A surface rich in amides, charged side chains and exposed loop backbone poses a hard chemical problem: water already satisfies these groups, so a binder must make up for each hydrogen bond it displaces. The target here, a bacterial RNase H type-1 domain-containing protein, offered such a surface, with a few nonpolar patches.

Target sequence: MTRFSTLVLHIDGSVEGNPGPGAIGVVIEDGHGTPVEAWGEAIGHCTNNQAEYQALLAALRKARRLGAKHVTVRSDSQLLVRQFLGEYKVRDAKLKPLHEEARRLARVFDSFEIVHIPRELNRAADRLANRARLAQS

Starting minibinder, 83 residues: SEEVEREYLEELRNIRSEQDALNAIELLWSAQDLPAAEEGQEIAAKALKRFAGKGLKEKAADLVSAIEKDDPEFFALVKKFIQ

All structures and binding effects described here were computed, and only experiments could confirm them.

At the start, the binder's first helix lay against target Q78 and R82. Its second helix ran from target N18 to Y88, K89 and R91, and binder D33, in the following loop, formed a salt bridge with that arginine. Each round made replacements in the incumbent, the best design so far, and was judged against it.

Round 1 tried S30I, which ranked far worse. Binder S30, in the second helix, had hydrogen bonded to target Q83 and the backbone of K89. With isoleucine, no reliable complex was predicted, suggesting that a bulky, branched side chain did not fit where the backbones came so close.

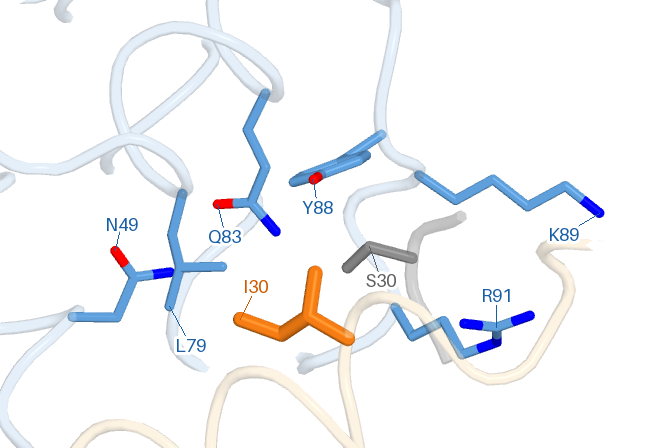
S30I, with the old side chain in gray, the new in orange, and target residues including Q83, Y88 and K89 in blue. In every panel, a dashed line is a polar contact in that particular model; the description keeps to bonds found in a majority of the models.

In round 2, E7Q+N23T+W29Y+K59T also ranked far worse. Binder position 7 traded its salt bridge with target R82 for a neutral hydrogen bond and lost its bonds to Q78 and H116. Binder T23 bonded to target N48 instead of N18, Y29 no longer packed against target D92, and position 59 gave up a marginal contact. The lost charge pair was one plausible cost among several.

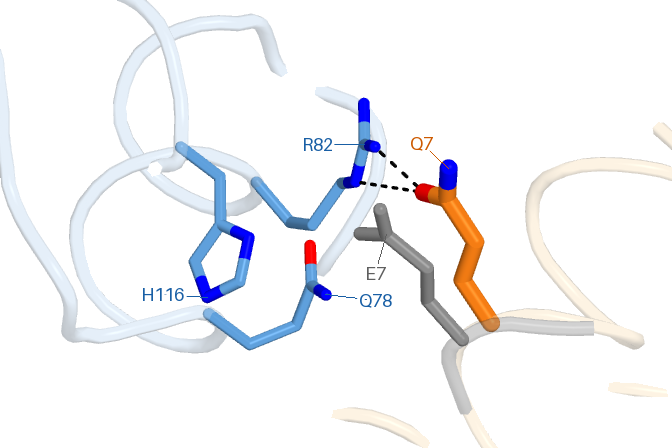
E7Q beside target Q78, R82 and H116.

Round 3, L22E+N23D+E26Q+W29Y, made binding far less likely by the model. These second-helix positions had touched target N18, N49, L79, R91 and D92. The variant could not be placed with confidence, so the effect of rearranging the charges could not be separated from that of shrinking the aromatic ring.

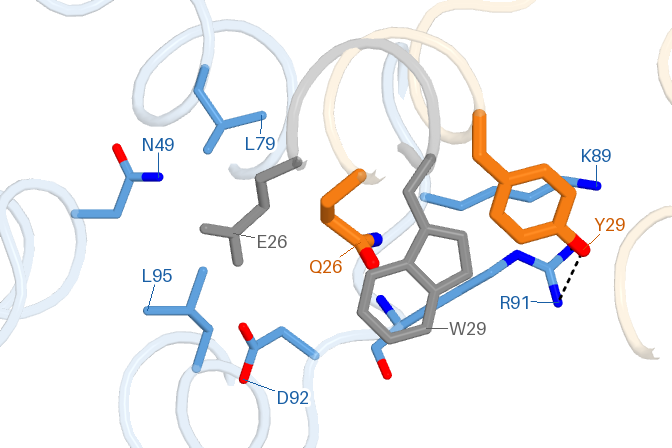
E26Q+W29Y near target N49, L79, R91 and D92.

E7Q+Q19A+N23S+E26L ranked far below the incumbent in round 4, with no dependable bound structure. It removed the binder carboxylates that had paired with target R82 and N49, and shortened the residue bonded to target N18. Those polar groups may have been left without partners.

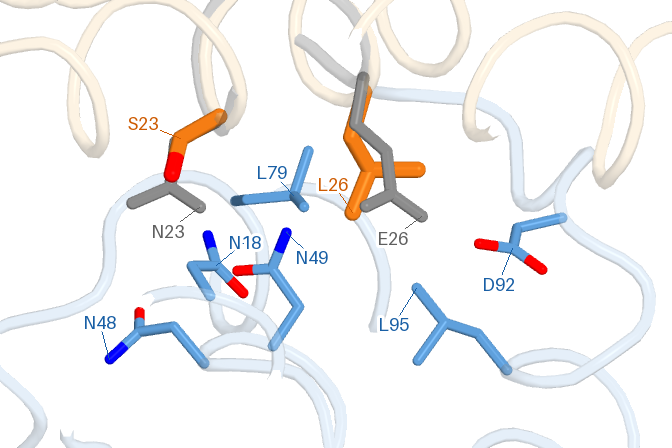
E26L+N23S, laid onto the earlier design's pose, near target N18, N48 and N49.

Round 5 brought Y8F+S30A, and the design ranked better. Binder A30 kept the backbone-to-backbone hydrogen bond with target K89 while giving up serine's bond to Q83. In the first helix, F8 only grazed target Q78 and Y88, whereas tyrosine had made a backbone hydrogen bond to Q78. Alanine is small and favors helices, which may have helped, although this round did not separate the replacements. Both were carried forward.

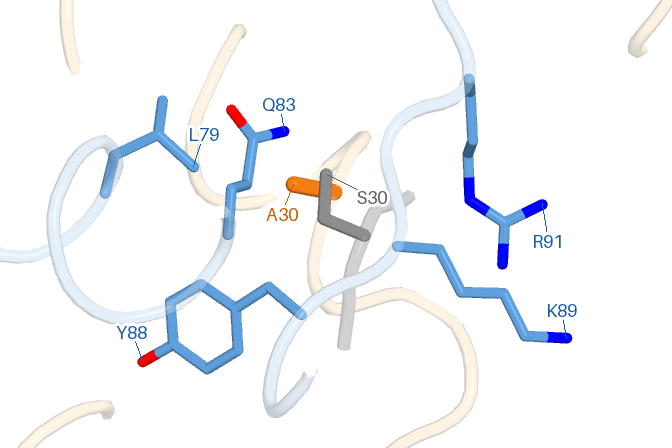
S30A among target L79, Q83, Y88 and K89.

In round 6, E11D+E26K ranked far worse than the new incumbent. Binder E11 had hydrogen bonded to target Q78, and E26 to target N18 and the N49 backbone. Shortening one acid and reversing the other's charge plausibly disrupted these contacts, but there was no trustworthy complex to inspect.

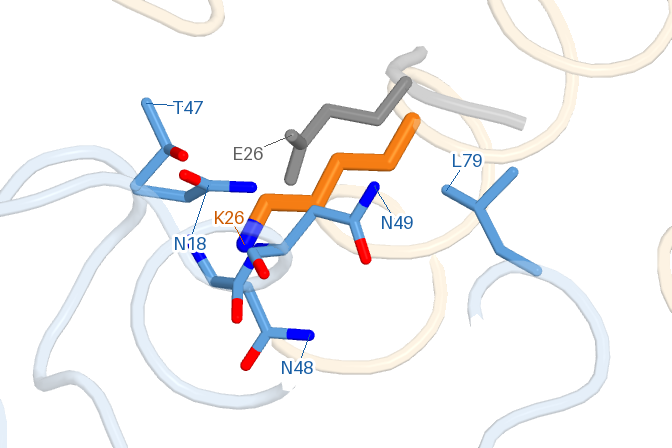
E26K, overlaid on the earlier design's pose, near target N18, T47 and N49.

With E7V+A30L in round 7, predicted binding became far less likely. Binder V7 rested against target Q78 but could not form a salt bridge with R82. Binder L30 reached target N49, L79 and L95, yet its neighbors L27 and W29 lost, respectively, their packing on target Y88 and backbone bond to R91. A larger side chain can gain contacts while displacing those around it, as leucine may have done here.

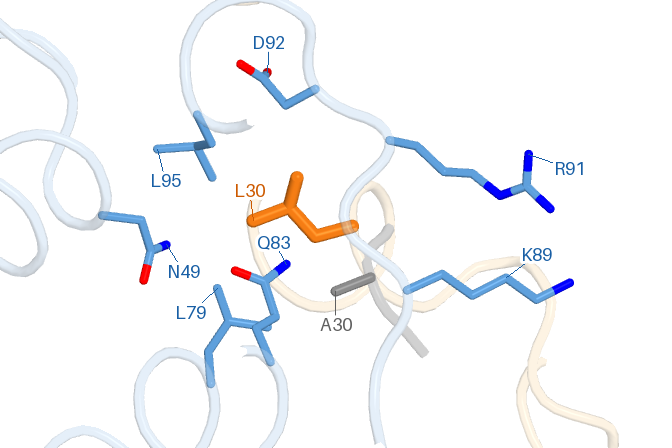
A30L facing target N49, L79 and L95.

Round 8, L22N+L63F, left the ranking about level. Binder N22 added a hydrogen bond to the backbone of target N18, where leucine had only packed. In the fourth helix, F63 lost leucine's packing against target N18, P19 and T47 and just brushed D92. Gains and losses may have canceled, and the incumbent stayed.

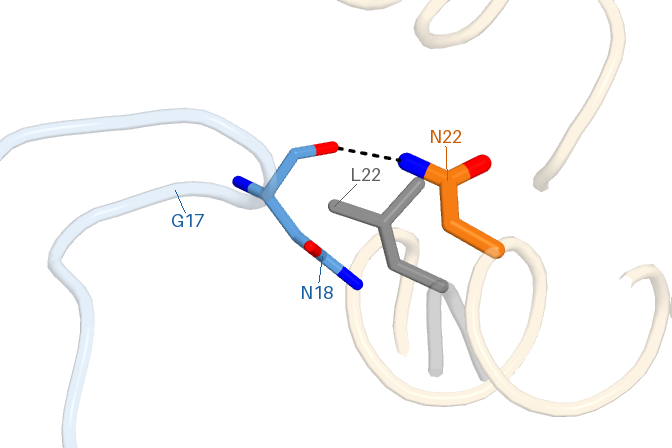
L22N beside target G17 and N18.

Round 9 combined E11K+A30L+D33G+D62P and ranked far worse, yielding no credible binding arrangement. Binder D33 had formed salt bridges with target K89 and R91, which glycine cannot do. The variant also reversed a charge near target Q78, enlarged position 30 and put proline into the fourth helix, any of which could have hurt.

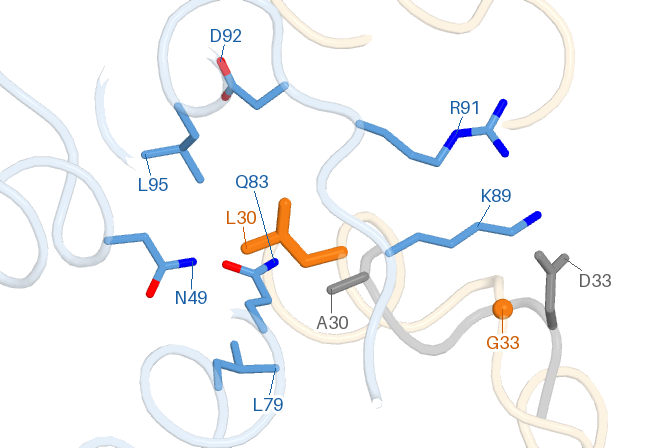
A30L+D33G near target L79, Q83, K89 and R91.

E11R alone, in round 10, was far less likely to bind by the model. Binder E11 had hydrogen bonded to target Q78, and the arginine variant found no well-defined placement. A long, positive side chain probably suited this spot poorly, given that the same helix faced target R82.

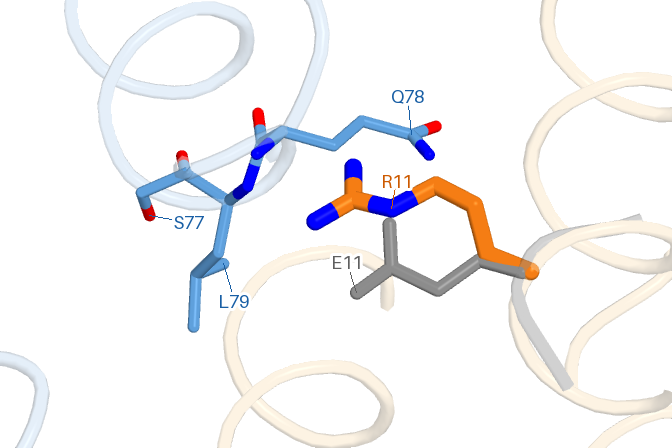
E11R, laid onto the earlier design's pose, beside target S77, Q78 and L79.

Round 11 tested E7D, which ranked better. Aspartate, one methylene shorter, kept the salt bridge to target R82 and packed against it, while the backbone bond to Q78 disappeared. The binder shifted: its Q19 gained a hydrogen bond to the target V15 backbone and its N23 to target N48, although E11 let go of target Q78. The shorter acid may have seated the second helix more favorably. This design became the incumbent.

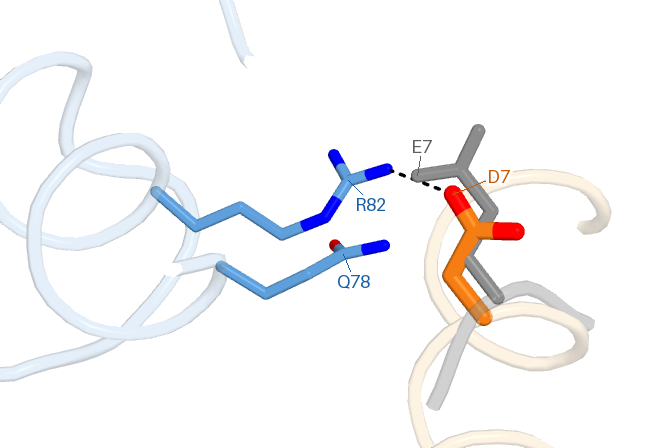
E7D beside target Q78 and R82.

In round 12, the reversion A30S ranked far worse. Serine regained its hydrogen bonds to target Q83 and the K89 backbone, but binder V4 lost contact with target Y88, and binder Q19 lost its bond to target G17 and packing on N18. This isolated the value of alanine in the incumbent. The hydroxyl may have cost more in desolvation and fit than its bonds repaid.

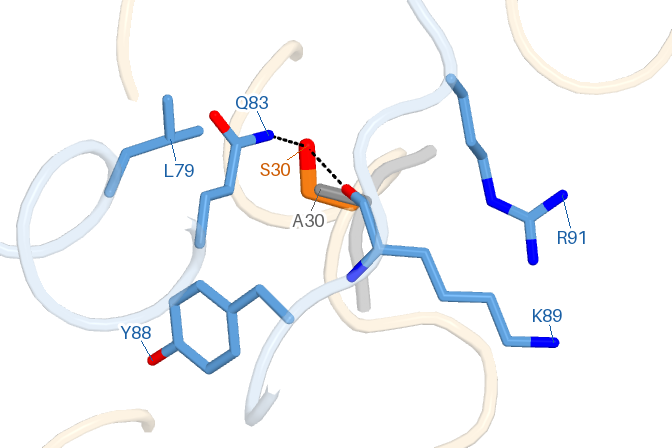
A30S among target Q83, Y88 and K89.

D62K ranked worse in round 13. Binder D62 had no persistent target contact in this incumbent, whereas lysine leaned on target P19. The binder shifted and lost the bonds to target V15 and N48 acquired in round 11, which may have outweighed its renewed bonds to Q78.

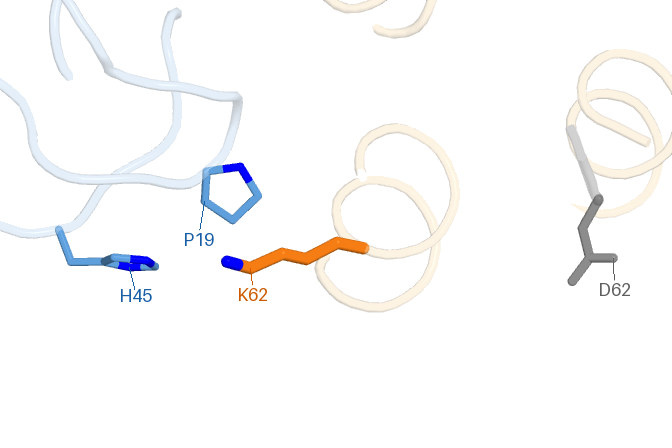
D62K near target P19 and H45, with the old binder laid onto the new pose.

Round 14, E26K+I82A, fell far down the ranking and gave no reliable complex. Binder E26 had packed against target D92 and L95, while binder I82 had scarcely reached D92. Lysine might have been expected to relieve the repulsion between the acids, so simple charge pairing did not explain the result.

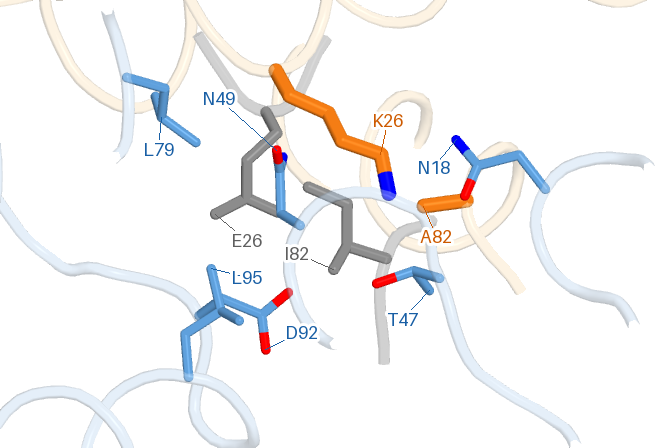
E26K+I82A with target N49, D92 and L95.

In round 15, the model rated E11S+A31Q+Q32E+D33A far less likely to bind and could not settle on a placement. Binder A31 had sat against target Y88, Q32 had packed on target R91, and D33 had paired with that arginine's charge. Crowding the tyrosine and removing the salt bridge were both possible causes.

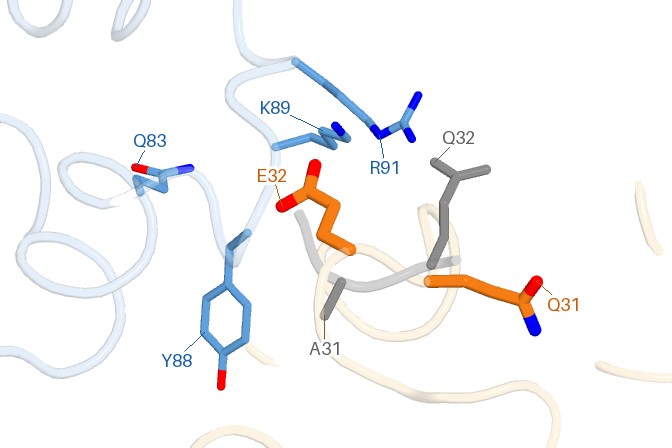
Q32E+A31Q, overlaid on the earlier design's pose, near target Y88, K89 and R91.

Round 16 introduced N23K+D62K+A66Y+I67H and ranked better. Binder A66 had made no lasting contact, but tyrosine packed against target P19, T47 and K94, hydrogen bonded to Q50 and made a backbone hydrogen bond with K94. A broad ring with a polar tip suits such a mixed surface. Binder K23 still packed on target N48 without asparagine's hydrogen bonds, while K62 and H67 only skimmed the target. Y66 thus showed the clearest structural gain, though no variant isolated its contribution. All four replacements were kept, including D62K, which had ranked worse alone.

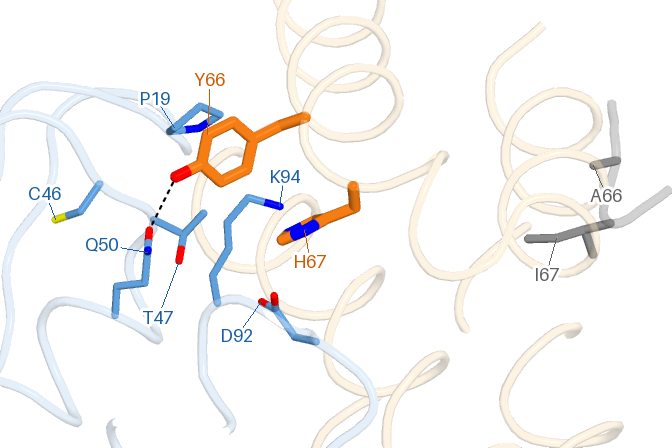
A66Y+I67H near target P19, T47, Q50 and K94, with the old binder laid onto the new pose.

D7A+Y66P ranked far worse in round 17. Binder A7 lost the salt bridge to target R82 and the backbone bond to Q78, and P66 retained none of tyrosine's contacts. Proline, lacking a backbone amide hydrogen, may also have distorted the fourth helix. With separate parts of the interface changed together, the cost could not be apportioned.

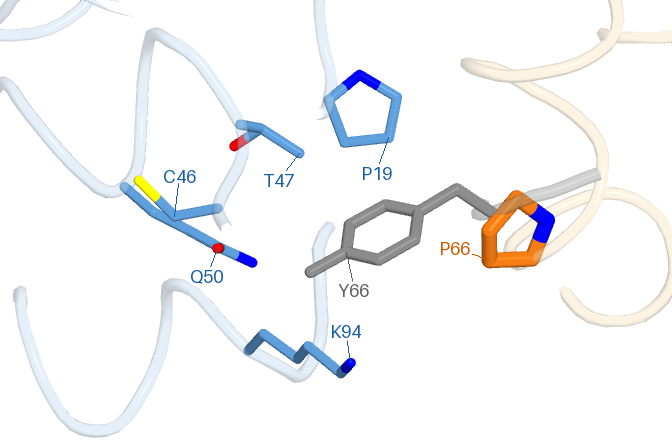
Y66P with target P19, T47, Q50 and K94.

Round 18 tried D7E+E26Q+W29E+G40A, and modelled binding was far less likely, with no convincing complex. Binder W29 had packed against target R91 and D92, so glutamate there removed a large ring and risked repulsion from D92. The variant also undid round 11, neutralized binder E26, which had bonded to target N18 and N49, and altered a third-helix position with no regular target contact.

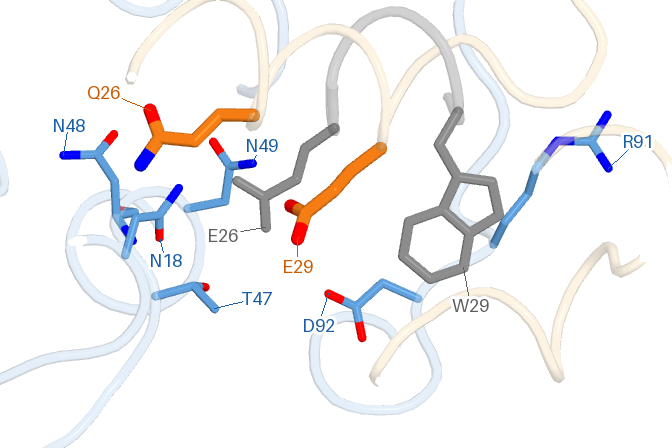
E26Q+W29E, laid onto the earlier design's pose, near target N18, N49, R91 and D92.

The best design overall came from round 16. It carried E7D+Y8F+N23K+S30A+D62K+A66Y+I67H and ranked far better than the start, with a confidently predicted interface.

Final sequence: SEEVERDFLEELRNIRSEQDALKAIELLWAAQDLPAAEEGQEIAAKALKRFAGKGLKEKAAKLVSYHEKDDPEFFALVKKFIQ

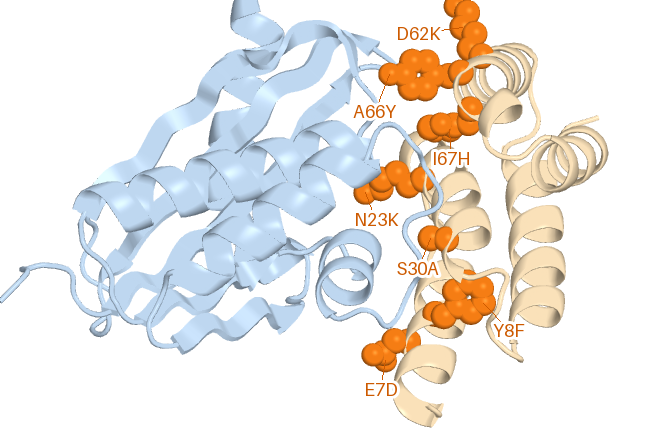
The whole final complex, with the target in pale blue, the binder in pale orange and the side chains that differ from the start as orange spheres.

Taken together, the predictions favored an acidic first helix, with aspartate over glutamate at binder position 7 opposite target R82, and glutamate at 11 near target Q78. In the second helix they favored alanine at 30, where the binder's backbone met that of target K89. Around it, binder L27 and A31 covered target Y88, W29 lay against target R91 and D92, and D33 paired with target K89 and R91. Binder Q19 bonded to the target backbone at V15 and G17, and binder E26 to target N18 and N49. The favored fourth helix carried tyrosine at 66, against target P19, T47, Q50 and K94. Support for E26, W29, A31, D33 and Y66 came only from combined replacements, so it was less direct.

The predictions most clearly disfavored serine or isoleucine at binder position 30, arginine at 11 and, less severely, lysine at 62 on its own. Combinations that removed the acid at 7, 26 or 33, put leucine at 30 or placed proline in the fourth helix also ranked far worse. By the model, this target preferred well-placed acids, aromatic rings against its loops and a small, nonpolar side chain where the backbones met.